The target is a nucleotidyltransferase from Bacteriovoracales.

Target sequence: MKLSEIVTELKAAKINYMIVGGYAVNFHGYSRNTVDIDLIIKLTLANLKKVEKILNGLGMVSKLPIDAASVFKFREEYIQNRNMIAWNFYSEEDPTDQVDILITHDVSDFKAEKFKVGDMIFKVISKDDLIAMKKESGREKDLLDIKELSK

Starting minibinder: MEVTFDEIAAEMKKYGISADNTHFAIVDLAMGDPDFEIKKVPREGDDMSFYVADLDKVLAKILAHGKKLAAQ

All structures here were modelled, and every gain, loss or lack of change in binding was computed rather than measured.

## Round 1: positions 28, 30 and 38

The binder edits were D28→F, A30→V and I38→V. In the binder's second helix, D28 had formed a salt bridge with target R82, and A30 had rested against target P65, as had the loop residue I38.

The variant came out far behind the starting design in the prediction and could not be placed reliably on the target. Phenylalanine cannot replace an acid in a salt bridge, which may have contributed.

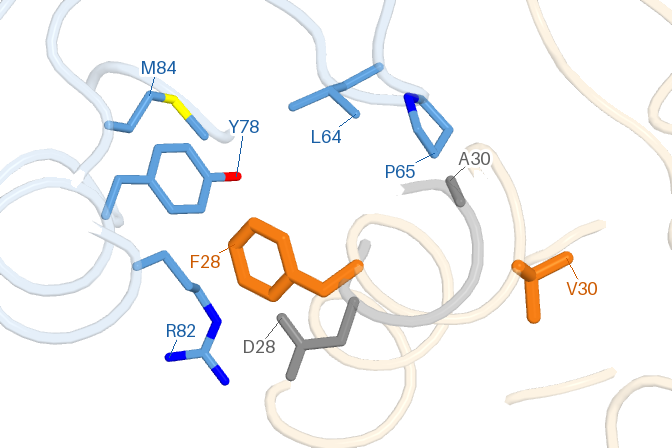
D28→F and A30→V are overlaid on the earlier pose near target P65 and R82, with old side chains gray, new ones orange and target residues blue. Throughout, dashed lines are the polar contacts of just the one model drawn; the text goes by what most predictions agree on, which may be fewer bonds.

## Round 2: positions 23, 26 and 40

Next came H23→M, I26→F and K40→T. H23 had lain against target F74 and hydrogen-bonded to target Y78. I26 had touched target P65, while K40 only grazed target N56.

This design was predicted to bind worse. Its placement was uncertain, but methionine would be a poor substitute for histidine's hydrogen-bonding ring.

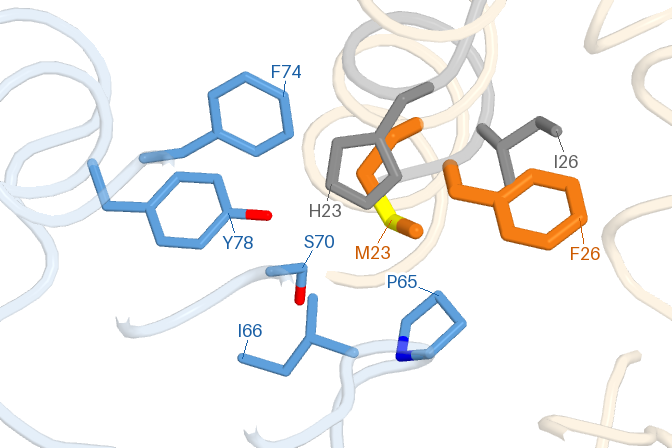
H23→M and I26→F are shown with target P65, F74 and Y78.

## Round 3: positions 24, 27 and 38

This round combined F24→Y, V27→Y and I38→S. F24 had sat against F74, E77, Y78 and R82 on the target's helical surface. V27 had brushed target P65 and I66, and I38 had touched P65.

The set was predicted to be very harmful, and no dependable bound arrangement emerged. The tyrosines may have crowded the helix face, while serine offered little nonpolar surface for the proline.

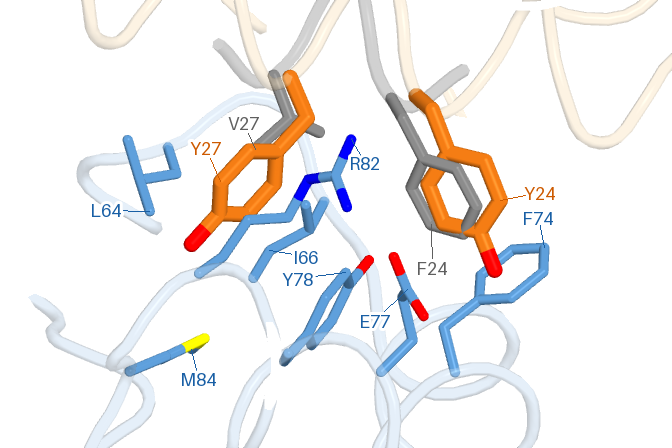
F24→Y and V27→Y appear beside target I66, F74, E77, Y78 and R82.

## Round 4: positions 24, 41 and 58

The edits were F24→L, V41→I and V58→T. Only F24 had made consistent contact with the target, at F74, E77, Y78 and R82.

The variant came out far ahead in the prediction and became the working design, with all three edits carried forward. L24 kept the same partners except Y78, and the binder settled into a different position. Its F5 and Y51 left target P65, H23 reached target S70, and K39 and K40 formed salt bridges with target E92 and E52, respectively.

The smaller, more flexible leucine may have allowed this reseating and brought the binder's loop into play. I41 and T58 stayed off the target, but could have contributed through the fold.

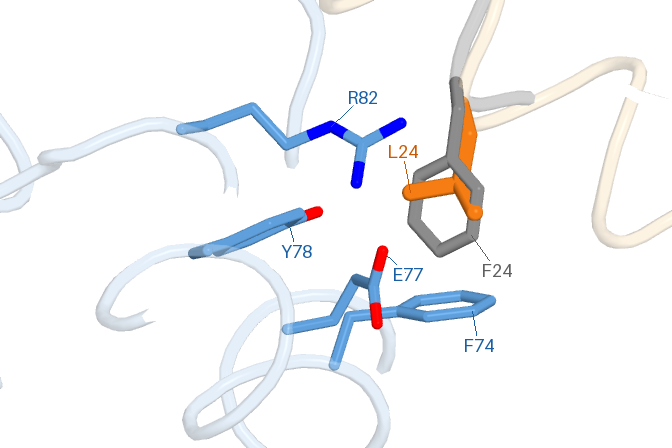
F24→L is shown among target F74, E77, Y78 and R82.

## Round 5: positions 30, 40 and 48

A30→I, K40→W and M48→K were applied to the new working design. A30 had touched target P65. Besides pairing with target E52, K40 had lain along the target's P65, I66 and D67 loop, where M48 also met I66 and D67.

Predicted binding was much worse. W40 lay along target residues 62 to 65, K48 paired with target D67, and I30 added target L64, but binder I26 and I38 lost P65. The new salt bridge apparently did not make up for the old one and the disturbed packing.

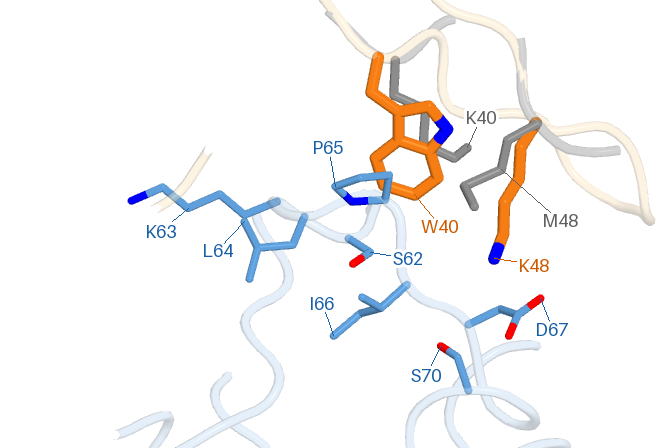
K40→W and M48→K are drawn near target S62 through D67, with the old binder overlaid on the new pose.

## Round 6: positions 24, 40 and 49

Here the edits were L24→F, K40→L and S49→Y. L24 had touched target F74, E77 and R82, and K40 had bridged to target E52 across the P65 loop. S49, in a strand, had no regular partner.

The design fell far behind in the prediction, with no trustworthy placement. Leucine could mimic lysine's hydrocarbon stem but not its charge, a plausible part of the loss.

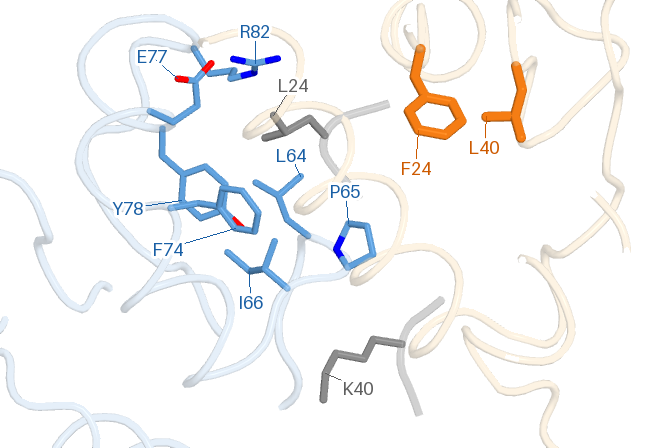
K40→L and L24→F are overlaid on the earlier pose near target P65, I66, F74 and R82.

## Round 7: positions 26, 30 and 42

I26→V and A30→I altered two contacts with target P65, while P42→N replaced a loop proline that had rested on target N56 and V61.

Together they were predicted to be very harmful. I30 again added target L64, but V26 scarcely reached P65, N42 disengaged, and binder K39 lost its salt bridge. Removing proline's rigidity may have loosened the loop.

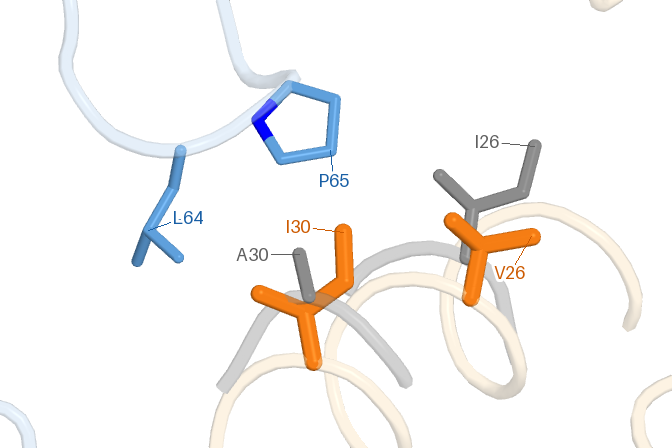
A30→I and I26→V are shown against target L64 and P65.

## Round 8: positions 20, 38 and 40

This round made D20→L, I38→E and K40→R. D20 had paired with target K73 and touched target F74. I38 and K40 had both contacted target P65, with K40 also bridging to E52.

The variant was predicted to bind much worse. R40 kept the E52 bridge and hydrogen-bonded to the backbone of target I66. However, L20 kept only F74, E38 hardly met P65, and binder K39 lost target E92. A charge beside the nonpolar proline and lost charge pairs elsewhere are likely costs.

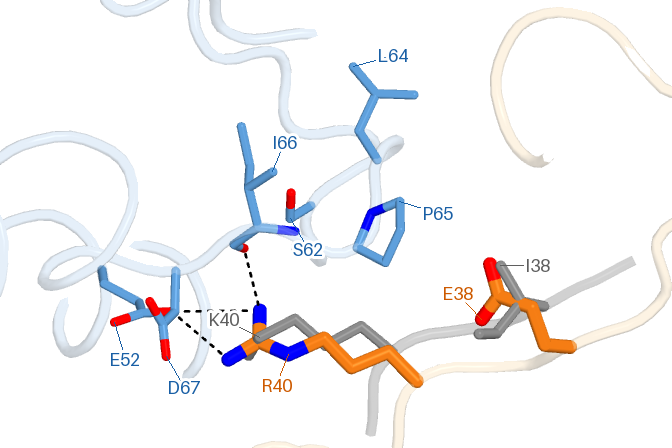
K40→R and I38→E appear with target E52, P65, I66 and D67.

## Round 9: positions 28, 38 and 42

The edits were D28→M, I38→F and P42→L. The old residues had, respectively, paired with target R82, touched target P65, and leaned on target N56 and V61.

This combination finished far behind in the prediction. F38 still met P65, but M28 touched R82 without a salt bridge, and L42 left the target. As in round 7, binder K39 lost its bridge, consistent with P42 helping to position the loop.

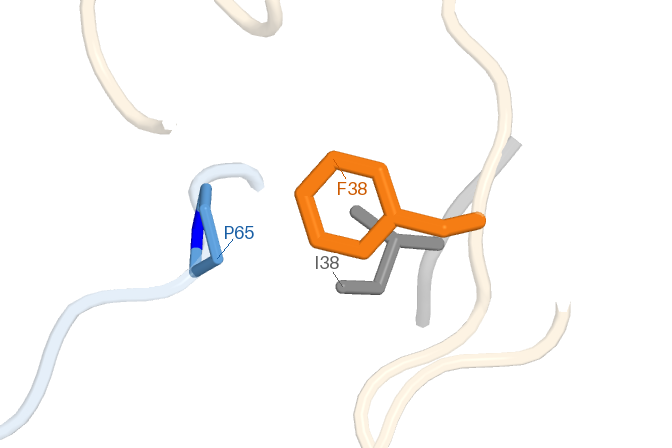
I38→F is shown next to target P65.

## Round 10: positions 38, 39 and 48

I38→T, K39→T and M48→N all lay in binder loops. I38 had contacted target P65, K39 had paired with target E92, and M48 had covered target I66 and D67.

The edits were predicted to do considerable harm. Neither threonine held a contact, N48 only skimmed D67, and binder P42 lost target N56. These short polar side chains probably lacked the reach of the originals.

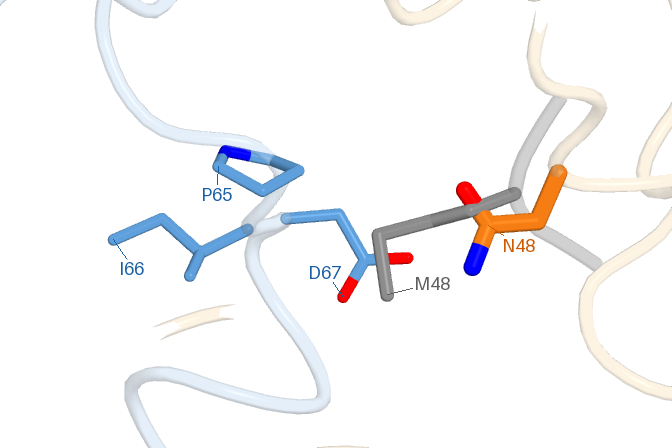
M48→N is drawn beside target P65, I66 and D67.

## Round 11: positions 38, 48 and 50

Next were I38→W, M48→Y and F50→L. I38 and the strand residue F50 had both touched target P65, and M48 had met target I66 and D67.

The prediction put this variant far behind. W38 spread over target K63 through P65, Y48 hydrogen-bonded to the P65 backbone, and binder D46 paired with target K49. Yet L50 nearly lost P65, and binder K40 traded its packing along that loop for a backbone hydrogen bond. The larger rings may have displaced a better fit.

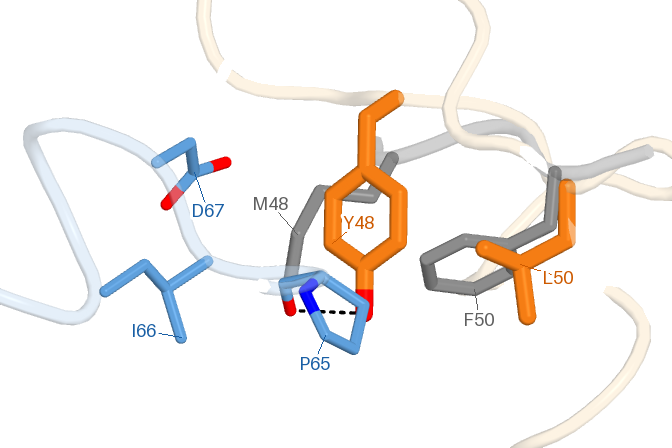
M48→Y and F50→L are shown with target P65, I66 and D67.

## Round 12: positions 26, 50 and 69

This round brought I26→F, F50→L and L69→A. I26 and F50 had contacted target P65, while L69, in the third helix, had grazed target R82.

The design was predicted to bind far worse. F26 made only glancing contact with P65, and L50 and A69 made nothing lasting. The binder moved, and its K39 and K40 lost their salt bridges. Reshaping the contacts around the proline may have undone the seating gained in round 4.

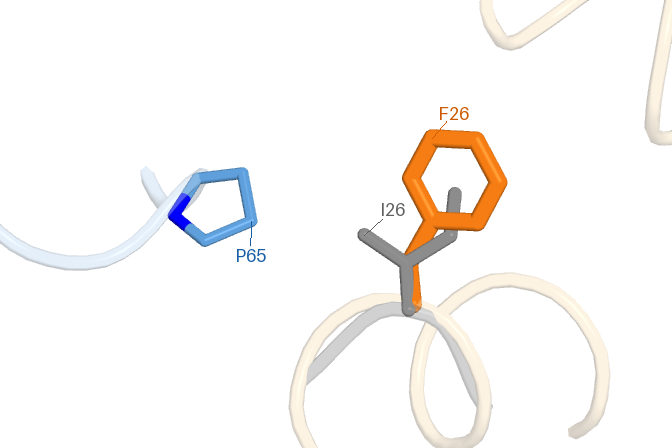
I26→F appears beside target P65.

## Round 13: positions 24, 43 and 69

The edits were L24→F, R43→Y and L69→F. L24 had met target F74, E77 and R82, while R43 and L69 had only brushed target N56 and R82, respectively.

The variant came out behind in the prediction. F24 regained target Y78, but binder H23 lost target S70. Y43 stayed clear and F69 remained marginal. The ring at 24 may have nudged the helix away from its preferred position.

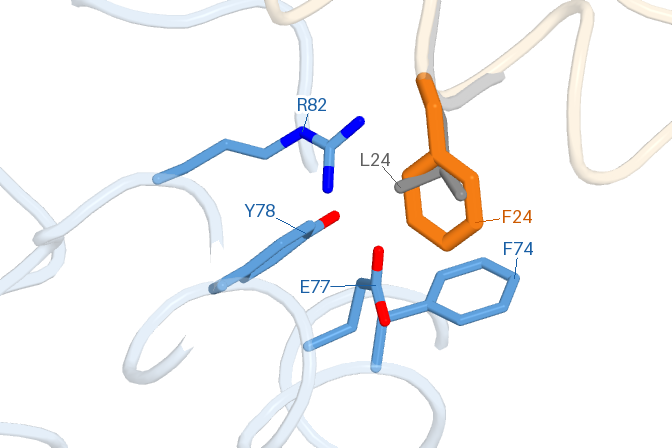
L24→F is shown among target F74, E77, Y78 and R82.

## Round 14: positions 24, 40 and 53

L24→F and K40→L were joined by A53→P. L24 had touched target F74, E77 and R82, and K40 had engaged target E52 and the P65 loop. A53 had no consistent partner.

Predicted binding was far worse, and the binder's position was unresolved, as in round 6. Since F24 had allowed a defined pose in round 13, suspicion fell on the shared K40→L, though it was never tested alone.

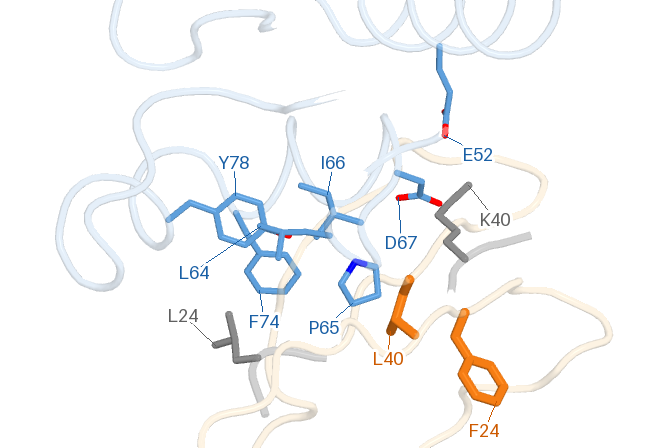
K40→L and L24→F are overlaid on the earlier pose near target E52, P65, F74 and Y78.

## Round 15: positions 6, 49 and 53

This round made D6→S in the first helix, S49→H in a strand and A53→P in a loop. None of the old residues had consistently touched the target.

The set was predicted to be helpful, and all three edits entered the working design. The new residues also stayed off the target, so contacts do not explain the gain. Proline might have stiffened its loop, but no edit can be credited individually.

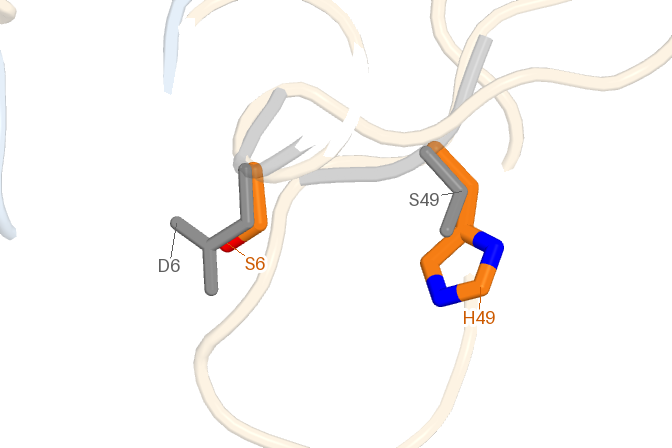
D6→S and S49→H are shown, with no target residue near enough to draw.

## Round 16: positions 20, 24 and 42

The edits were D20→L, L24→F and P42→Y. D20 had engaged target K73 and F74, L24 had met target F74, E77 and R82, and P42 had rested on target N56 and V61.

The variant trailed the new working design by a wide margin in the prediction. F24 added target Y78 and binder R43 paired with target D67. Against that, L20 gave up the K73 bridge, Y42 disengaged and binder H23 lost target S70. These losses presumably outweighed the additions.

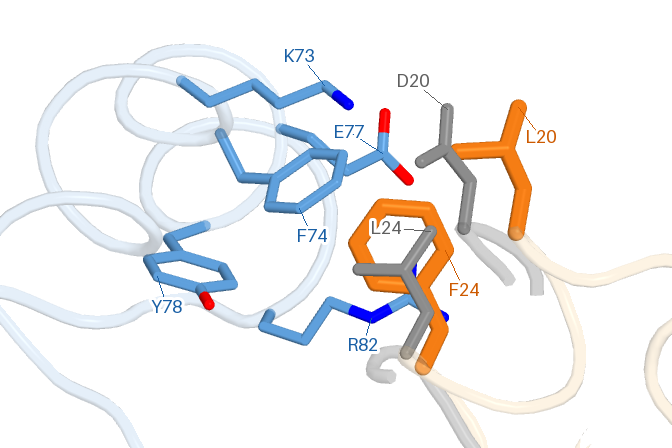
L24→F and D20→L are drawn with target K73, F74, E77, Y78 and R82.

## Round 17: positions 24, 26 and 38

L24→G, I26→V and I38→L came next. L24 had lain against target F74, E77 and R82, and both isoleucines against target P65.

They were predicted to be strongly harmful. V26 and L38 kept P65, but G24 offered only a backbone hydrogen bond to R82, and binder H23 lost target S70. Glycine likely left a gap and may have weakened the helix.

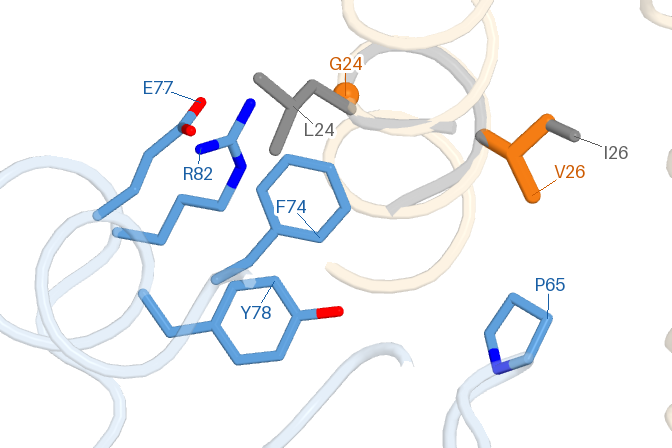
L24→G and I26→V are shown with target P65, F74, E77 and R82.

## Round 18: positions 24, 26 and 31

This round combined L24→D, I26→Y and M31→V. L24 had touched target F74, E77 and R82, I26 target P65, and M31 target L64 and R82.

The design was predicted to bind much worse. D24 formed a salt bridge with R82 but lost F74 and sat close to the negatively charged E77. Y26 kept P65, while V31 only grazed L64. Repulsion and lost nonpolar contact probably outweighed the new bridge.

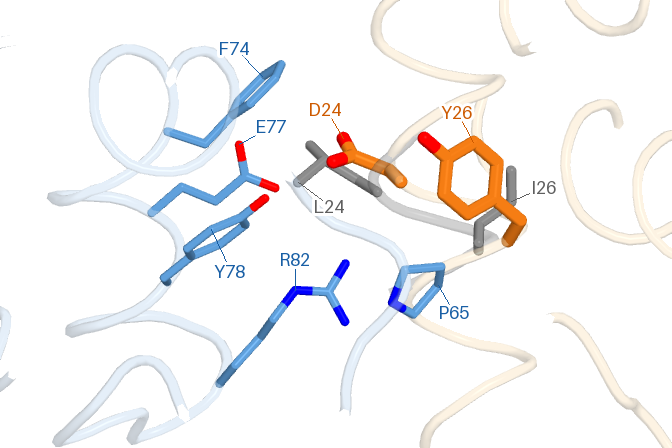
L24→D and I26→Y appear with target P65, F74, E77 and R82.

## Round 19: positions 23, 24 and 28

The edits H23→M, L24→I and D28→R all lay in the second helix. H23 had touched target S70 and F74 and hydrogen-bonded to Y78. L24 had met target F74, E77 and R82, and D28 had paired with R82.

The variant came out far behind in the prediction. M23 lost the hydrogen bond and I24 lost R82. R28 paired with E77 but also lay against R82, so like charges may have offset that gain.

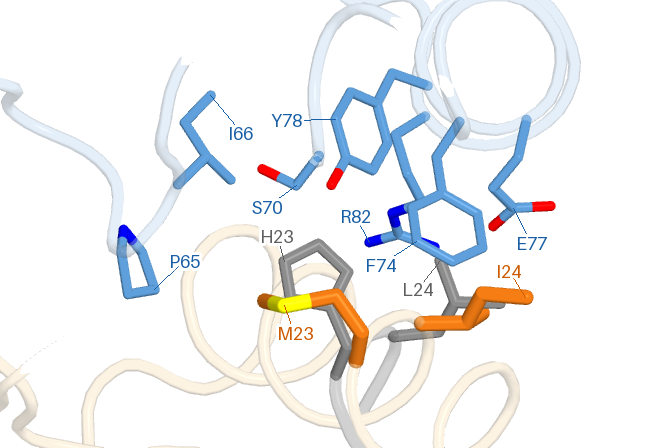
H23→M and L24→I are shown with target S70, F74, E77 and Y78.

## What the predictions favor

The best design overall came from round 15, carrying D6→S, F24→L, V41→I, S49→H, A53→P and V58→T. It was predicted to bind far better than the starting design, with a confidently modelled interface.

Final sequence: MEVTFSEIAAEMKKYGISADNTHLAIVDLAMGDPDFEIKKIPREGDDMHFYVPDLDKTLAKILAHGKKLAAQ

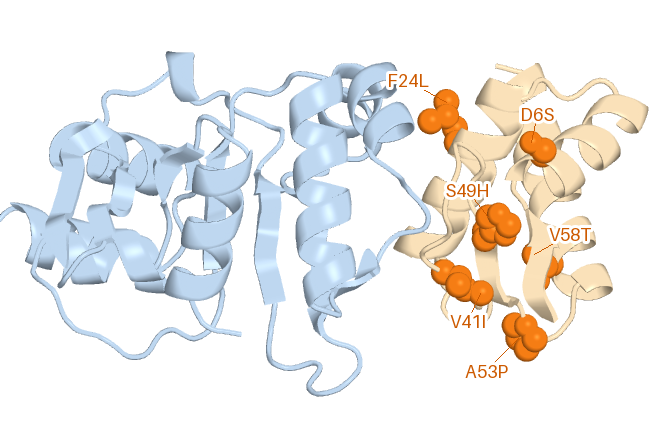
The final complex shows the target in pale blue, the binder in pale orange and side chains that differ from the start as orange spheres.

Because edits always came in groups, the preferences at individual positions are inferences. Against the target's helical surface, the predictions favor a medium-sized nonpolar side chain at binder position 24, with leucine faring best. Around it, they favor acids at 20 and 28 for target K73 and R82, a histidine at 23 to hydrogen-bond with target Y78, and a long methionine at 31 to reach target L64 and R82.

Around target P65, they favor a snug nonpolar cradle of binder I26, A30, I38 and F50, with M48 covering target I66 and D67. In the binder's loop, they favor long, positive side chains at 39 and 40 for target E92 and E52, and proline at 42 against target N56 and V61.

The predictions argue against trading these salt bridges for hydrophobic bulk, resizing the residues around target P65 or making them polar, and placing like charges near target E77 or R82. Extra contacts often appeared in designs predicted to bind worse, so this target seems to reward a binder that keeps its helix and loop seated together.